# Supplementary Note: Sequential edits to a minibinder against an STAS domain-containing protein

The target is an STAS domain-containing protein from Alteromonadales.

Target sequence: MHALSVNDGYLFIEGELKLIFQPDVSLFQLSSIKKAHDFLKFLKRNKVTVLQLEIDKLQTLDSNCESFIYQIGCYFAKEKQSSFLIQADGDNEIQNNLIRNLLVITPAAKVTFVIN

Starting binder sequence: MIDYEGYSREELEEKLKEIARDMGYYDGDDEEIEEEIERAIREMTIDQLRNIAIAYDFYLEYEILYED

Predicted starting complex, target first:
Amino acid sequence: MHALSVNDGYLFIEGELKLIFQPDVSLFQLSSIKKAHDFLKFLKRNKVTVLQLEIDKLQTLDSNCESFIYQIGCYFAKEKQSSFLIQADGDNEIQNNLIRNLLVITPAAKVTFVIN
Amino acid sequence: MIDYEGYSREELEEKLKEIARDMGYYDGDDEEIEEEIERAIREMTIDQLRNIAIAYDFYLEYEILYED
């Protein structure tokens, strides 16, 4: 099992990466466009085929974090044999808007929503 | 990198349609999917349209630099 912690918000297990957004996690560690490229390189290098994004506790979303998530969506839209899983609250408008916007760039066949 | 500050809403909406096609979301003559995408784009704020366009451009930069 390969576990990867990025500011205590990430867990990597056996080719599946779980990205966990905490309510009090500073979004600065996700906010840099250049850090997005390093993250995408990490996904490619480690042959990550499943990414689970847990946003169910997310209460605010700045534009840099939003951009980071959109870039991940673009990556998975083009990666063969891959899955993008999003775990959300279902009653949070910020999360619902993010999901709707993400569906414009990530085909439904590649993204799965898990509502808590 | 383009910040899209000088783009009209119509130009931004057309850009998002191009993005959706490039990402493989639209697969031909499925009018229901196309209408759903167009509705989603029309419901976005202009800042959301710009943010997605900017993110797509940065992803393309990643693709050029690191995917080949």
């Amino acid at each position: 099992m390969h576990a990867l912690s990025v500011n205590d918000g990430y867990l990597f297990i056996e080719g599946e990466l779980k990205l966990i957004f905490q309510p009090d996690v500073s979004l600065f560690q996700l906010s840099s466009i250049k850090k997005a490229h390093d993250f995408l390189k990490f996904l490619k290098r480690n042959k990550v085929t499943v990414l689970q994004l847990e946003i169910d506790k997310l209460q605010t979303l700045d534009s840099n974090c939003e951009s980071f998530i959109y870039q991940i969506g673009c990556y998975f839209a083009k990666e063969k044999q891959s899955s993008f899983l999003i775990q959300a609250d279902g009653d949070n408008e910020i999360q619902n808007n993010l999901i709707r916007n993400l569906l414009v760039i990530t085909p439904a066949a590649k993204v799965t929503f898990v509502i808590n | 990198m383009i910040d899209y500050e000088g783009y009209s809403r119509e130009e931004l909406e057309e850009k998002l349609k191009e993005i959706a096609r490039d990402m493989g979301y639209y697969d031909g003559d499925d009018e229901e999917i196309e209408e759903e995408i167009e509705r989603a784009i029309r419901e976005m704020t202009i800042d959301q349209l710009r943010n997605i366009a900017i993110a797509y451009d940065f992803y393309l930069e990643y693709e050029i630099l690191y995917e080949d």

Both the structures and the outcomes below are computed, not measured: a model predicts each interface and scores how well it should bind.

## 1. A40→G and Y56→D

The first mutant changes A40 in the binder's helix 2 and Y56 in its helix 3. The pair is predicted to be very harmful, and the starting design remains the parent. In the parent, A40 only grazes the target's R100 and V104, and Y56 only grazes C74. The mutant's predicted placement is too uncertain for its contacts to be compared. Glycine is a poor helix former, so a loosened helix 2 may contribute, but neither edit can be singled out.

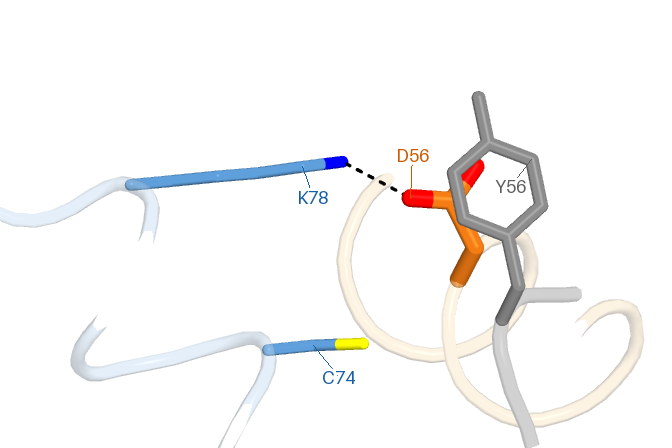
Close-up of Y56→D, with the old side chain gray, the new one orange, and target residues C74 and K78 blue. Dashes in these pictures mark polar contacts in a single prediction; the text follows the consensus of the predictions, so the two can differ.

## 2. I33→R and F58→Y

I33 lies in helix 2 and F58 in helix 3. This mutant scores above the parent, so both edits are carried forward. I33 has no lasting contact with the target, whereas R33 rests against the target's P107, probably because its side chain is longer. Y58 keeps what F58 had: contact with the target's I33 and Q71, and a hydrogen bond from its backbone to H37. Nearby, the binder's E43 and Q48 both gain contact with the target's R100. The two edits arrive together, so their shares of the gain are unknown.

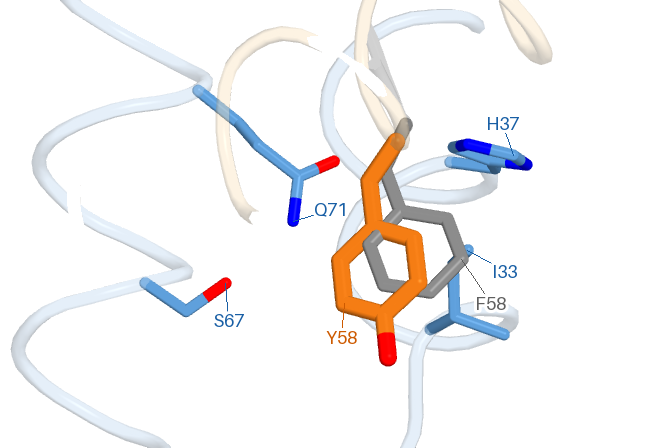
Close-up of F58→Y with target residues I33, H37, S67 and Q71.

## 3. R33→I and Y59→Q

One edit restores the original isoleucine in helix 2; the other alters Y59 in helix 3. The mutant is predicted to bind much more weakly, and the parent stands. I33 gives up the contact with the target's P107. At 59, the tyrosine lies against L40, C74, Y75 and K78, while glutamine keeps only C74 and Y75. A likely reason is that glutamine lacks the broad aromatic ring that covers this patch, though the reversal at 33 may also contribute.

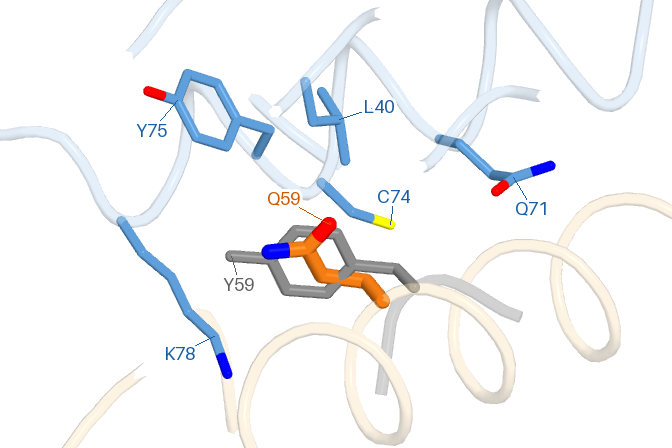
Close-up of Y59→Q with target residues L40, Q71, C74, Y75 and K78.

## 4. A40→L and E67→R

Here the edits fall in helix 2 and in the loop after helix 3. Together they look harmless: the mutant scores level with the parent, which is kept. L40 trades A40's contact with the target's R100 for one with V104, a natural partner for a greasy side chain. E67 sits near the target's E79, an unfavorable pairing of like charges. R67 removes that clash but finds no lasting contact of its own. These small exchanges may simply cancel.

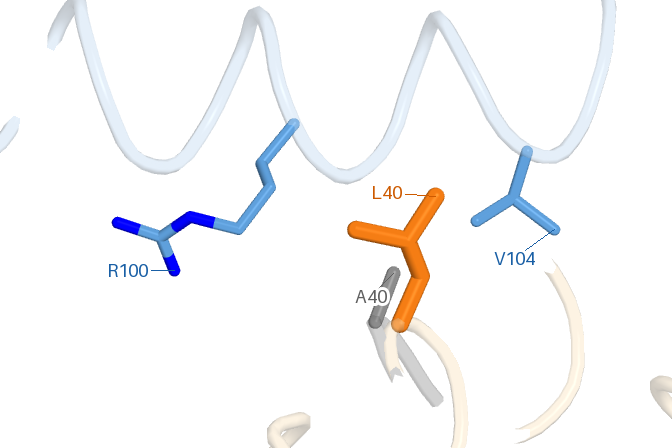
Close-up of A40→L with target residues R100 and V104.

## 5. M44→I and A55→E

M44 is in the loop before helix 3, and A55 is within that helix. The mutant scores below the parent, which is retained. M44 touches the target's N101 and V104; I44 only brushes N101. E55 looks busier than A55, keeping contact with S67 and Y70 and adding hydrogen bonds to S67 and Q71. More contacts do not mean a better score here, perhaps because a charged glutamate pays a price for giving up water. The shorter reach of I44 is an equally open explanation.

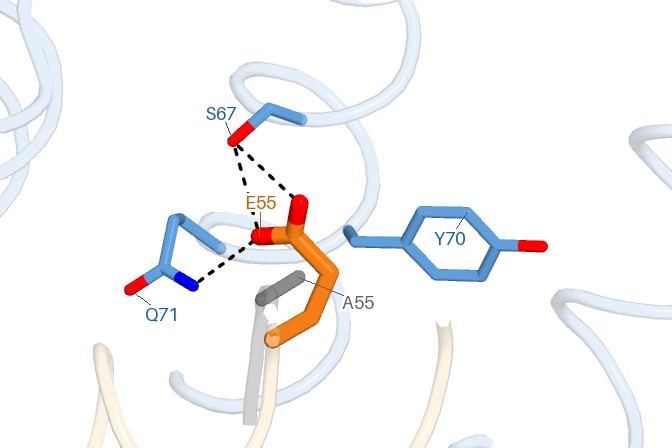
Close-up of A55→E with target residues S67, Y70 and Q71.

## 6. I52→M and Y59→F

Both edits are in helix 3. The mutant is predicted to bind more tightly than the parent and replaces it, carrying M52 and F59 forward. M52 keeps I52's contacts with the target's Y70, N101 and I105 and adds V104, as its longer, flexible side chain might allow. F59 loses L40 but still covers C74, Y75 and K78, so the tyrosine's hydroxyl seems dispensable. The binder's D22 loses its links to K78, yet the overall score rises. Credit cannot be divided between the edits.

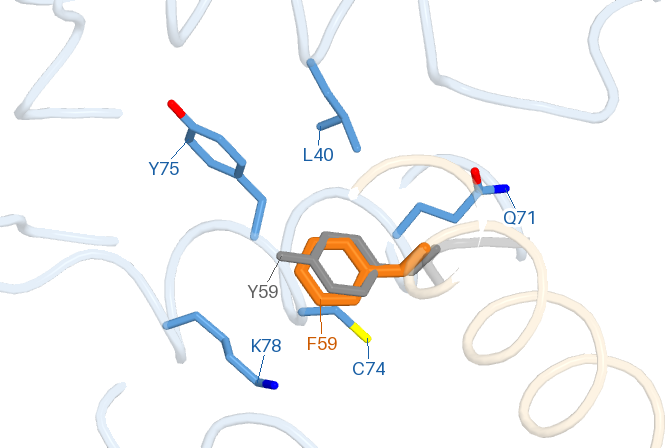
Close-up of Y59→F with target residues L40, Q71, C74, Y75 and K78.

## 7. I37→V and E43→L

Two helix 2 positions change. The effect is neutral, and the parent stays. V37 settles against the target's V104, which I37 only skims. L43 gives up E43's salt bridge with the target's R100 but still lies against that residue. The remaining contact may soften the loss of charge pairing, as may a salt bridge regained between the binder's D22 and the target's K78.

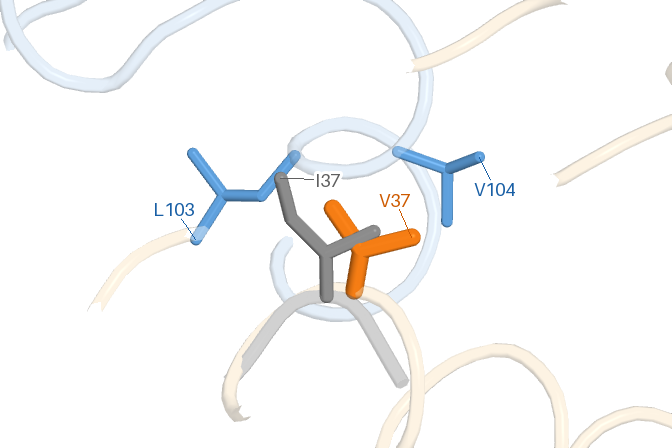
Close-up of I37→V with target residues L103 and V104.

## 8. M23→L and Q48→S

M23 is in helix 1 and Q48 in helix 3. This mutant scores about the same as the parent, which is kept. L23 exchanges contact with the target's C74 for A77 and I105 while holding on to K78. One greasy side chain appears to do the work of another. S48, though shorter, still forms a hydrogen bond with the target's E66.

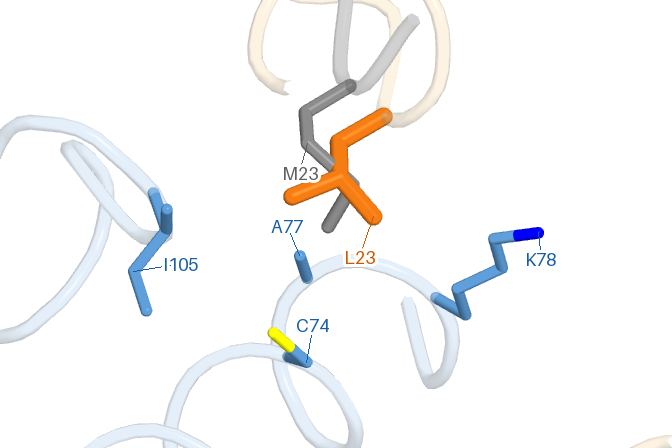
Close-up of M23→L with target residues C74, A77, K78 and I105.

## 9. A40→Y and D47→E

The edits sit in helix 2 and near the start of helix 3. The mutant is predicted to be harmful, so the parent holds its place. Y40 has more contacts than A40, reaching the target's L103 and V104 as well as R100. Neither D47 nor E47 has a lasting contact. The direct contacts therefore don't explain the drop. Elsewhere, the binder's N51 loses a hydrogen bond to the backbone of S63 and Y62 loses Y75, so the bulky tyrosine may disturb its surroundings.

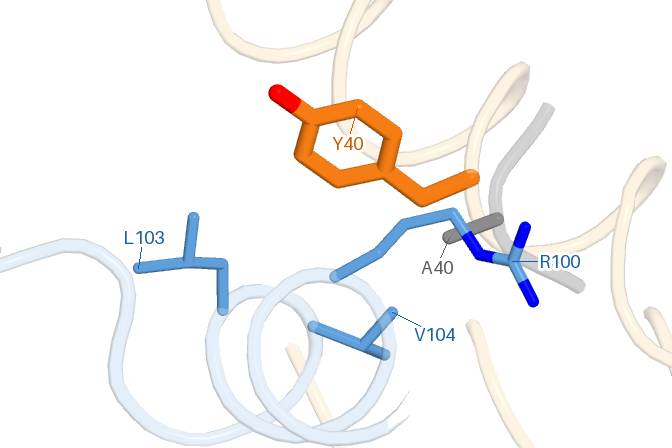
Close-up of A40→Y with target residues R100, L103 and V104.

## 10. E43→P and M44→L

These neighbors span the end of helix 2 and the loop that follows. The mutant scores far below the parent, which is retained. E43 both touches the target's R100 and forms a salt bridge with it; P43 barely reaches it. L44 only grazes R100 and N101, where M44 made firm contact with N101. Leucine at 43 also lost the salt bridge, at no cost in its pairing, so proline's tendency to disrupt helices is a plausible culprit. The change at 44 could still share the blame.

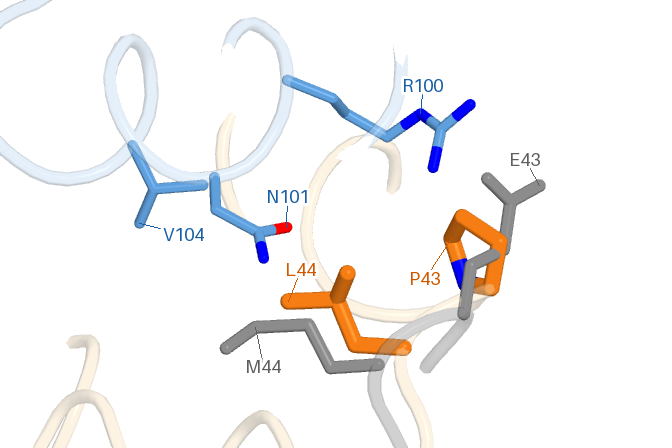
Close-up of M44→L and E43→P with target residues R100, N101 and V104.

## 11. F59→L and E61→K

Both edits are in helix 3. They are predicted to be strongly harmful, and the parent remains. L59 keeps the target's C74 but loses Y75 and K78, consistent with a smaller side chain that has no ring. E61 forms a salt bridge with the target's K35 and touches H37; K61 has no lasting contact, and its positive charge is a poor match for K35. Both positions lose ground, so the damage can't be assigned to one.

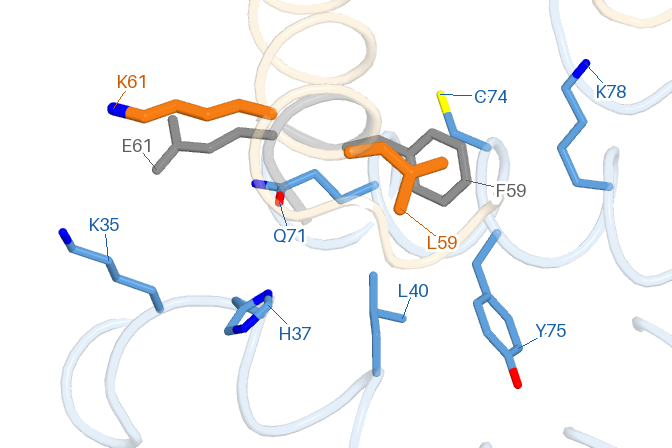
Close-up of F59→L and E61→K with target residues K35, H37, L40, Q71, C74, Y75 and K78.

## 12. F59→D and E67→K

The same helix 3 position changes again, along with the loop residue E67. This mutant is predicted to bind much more weakly, leaving the parent in place. D59 gains a salt bridge with the target's K78 and keeps C74 but loses Y75. One charge pair seems a poor substitute for the aromatic surface. K67 also gives up E67's contact and salt bridge with the target's K44, where two positive charges would repel, so it may add to the loss.

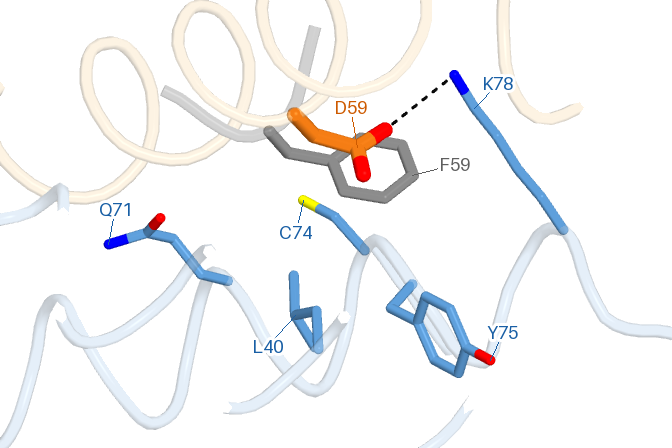
Close-up of F59→D with target residues L40, Q71, C74, Y75 and K78.

## 13. Q48→S and Y58→W

Both edits are in helix 3. The result is on a par with the parent, which is kept. S48 again preserves the hydrogen bond with the target's E66. W58 leaves K34 and K35 but gains I33 and S67, while keeping Q71 and the backbone hydrogen bond to H37. A large aromatic ring is present either way, which may be why the swap is tolerated.

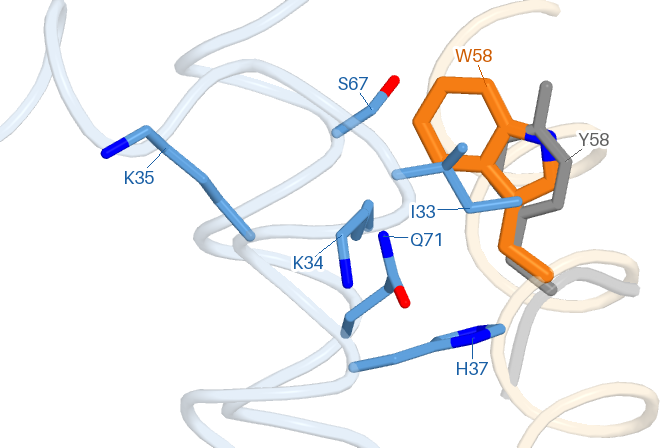
Close-up of Y58→W with target residues I33, K34, K35, H37, S67 and Q71.

## 14. Y25→K and A40→L

Y25 is in the loop after helix 1, and A40 is in helix 2. The mutant is predicted to be harmless overall, and the parent stays. Y25 lies across the target's A77, I105, T106 and P107; K25 barely meets A77, K78 and K80, two of them lysines that should repel it. L40 keeps R100 and adds L103 and V104. That greasy contact may offset the loss at 25, but the pairing leaves this unproven.

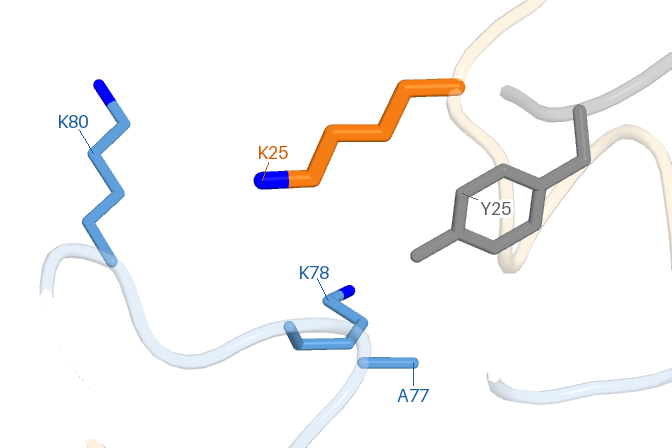
Close-up of Y25→K, with the old binder laid onto the new pose and target residues A77, K78 and K80.

## 15. N51→F and Y62→W

Both edits are in helix 3. The mutant scores far below the parent, which is retained. N51's side chain makes hydrogen bonds to the target's E66 and to the backbone of S63. F51 can make neither and merely rests on S63. W62 keeps H37, L40 and Y75, swaps K41 for K44, and gains a hydrogen bond to H37's backbone. The lost polar contacts at 51 are therefore the likelier problem, though W62 isn't cleared.

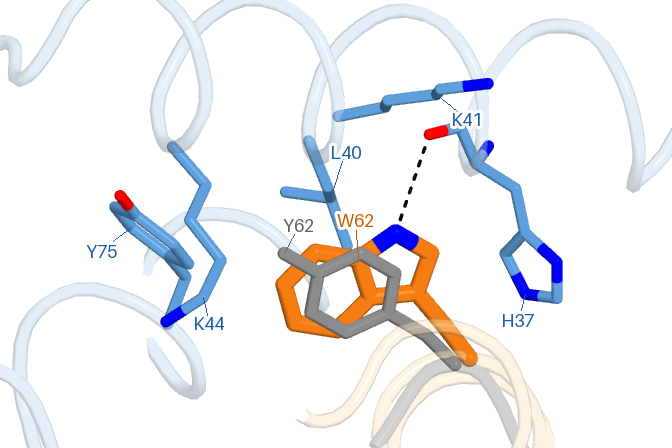
Close-up of Y62→W with target residues H37, L40, K41, K44 and Y75.

## 16. A40→Q and Y62→N

One edit is in helix 2, the other near the end of helix 3. Together they are predicted to be very harmful, so the parent is unchanged. Q40 moves from the target's R100 to V104. N62 retains H37, with a new hydrogen bond, but loses L40, K41 and Y75. Asparagine is probably too small to replace the tyrosine's broad contact, although Q40 may also contribute.

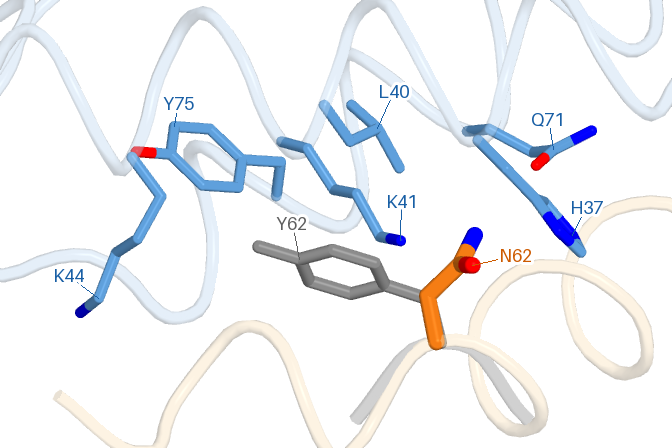
Close-up of Y62→N with target residues H37, L40, K41, K44, Q71 and Y75.

## 17. A40→S and E43→Y

Both edits are in helix 2. The mutant scores close to the parent, which keeps its place. S40, nearly as small as alanine, still touches the target's R100. Y43 loses the salt bridge with R100 but stays in contact with it. As with leucine at 43, contact without charge pairing seems sufficient.

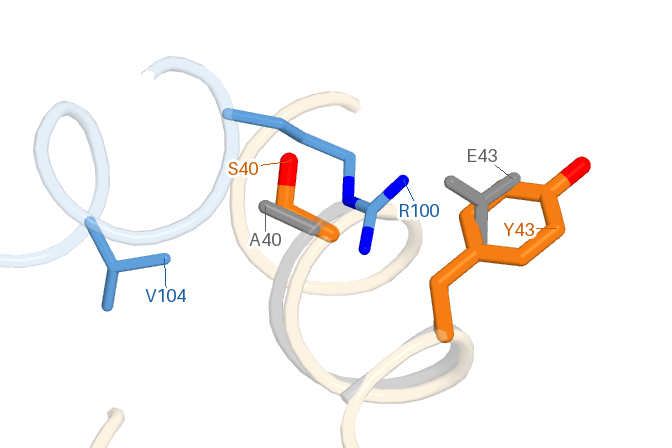
Close-up of A40→S and E43→Y with target residues R100 and V104.

## 18. Y62→K and E67→Y

The edits are near the end of helix 3 and in the loop beyond it. The mutant is predicted to bind more weakly, and the parent is kept. K62 holds only H37, losing L40, K41 and Y75; a positive charge is also an awkward neighbor for K41. Y67 gives up the salt bridge with K44 and only skims Y75, K78 and E79. Either loss could matter.

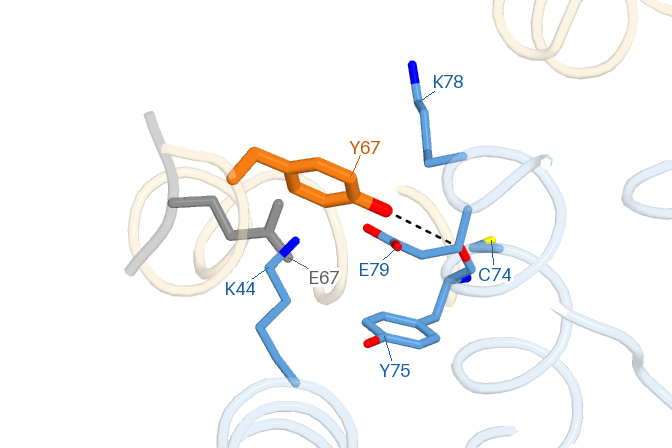
Close-up of E67→Y with target residues K44, C74, Y75, K78 and E79.

## Final design

The best design is the parent established by mutant 6. It differs from the start by I33→R, F58→Y, I52→M and Y59→F, and is predicted to bind far more tightly than the starting design.

Final binder sequence: MIDYEGYSREELEEKLKEIARDMGYYDGDDEEREEEIERAIREMTIDQLRNMAIAYDYFLEYEILYED

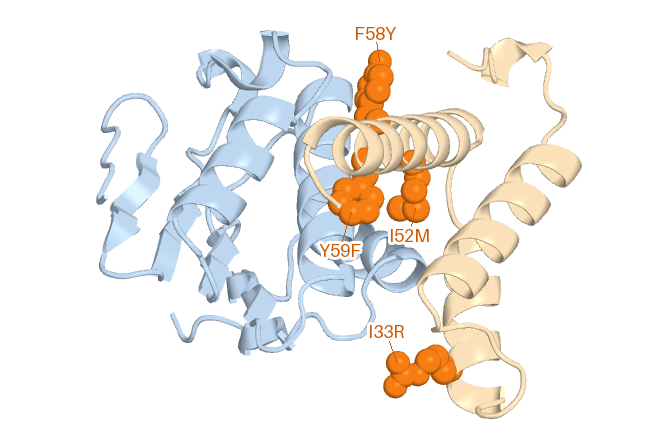
The whole final complex, with the target pale blue, the binder pale orange, and the side chains that differ from the start shown as orange spheres.

## What this target wants from a binder

The predictions favor a helix 3 that presents broad aromatic side chains. Position 59 wants a ring over C74, Y75 and K78: phenylalanine arrives in an improved mutant, while glutamine, leucine and aspartate all appear in much poorer ones. Tyrosine at 62 spans H37, L40, K41 and Y75, and every mutant replacing it scores lower, though always with a second edit. Position 58 accepts tyrosine or tryptophan.

Around these rings, flexible greasy side chains suit positions 52 and 23, with methionine at 52 and either methionine or leucine at 23. Methionine at 44 and small alanine at 55 are the safer choices, though their alternatives were tried only in pairs. Polar contact with E66 and S63 favors asparagine at 51, and serine can stand in for glutamine at 48.

Charge needs matching to place. Glutamate at 61 faces K35, and lysine there accompanies a large loss. Glutamate at 67 pairs with K44 but sits near E79, and its replacements give mixed results. Arginine at 33 reaches P107 and is favored, with its exact share unknown. At 43, leucine and tyrosine are tolerated, but proline is best avoided.

Position 40 accepts leucine or serine; glycine, glutamine and tyrosine appear only in poorer mutants, with other edits alongside. Position 25 seems forgiving, since lysine was tolerated when paired with leucine at 40. Above all, a longer list of contacts is not a reliable guide: mutants 5 and 9 gain contacts at an edited position and still score lower.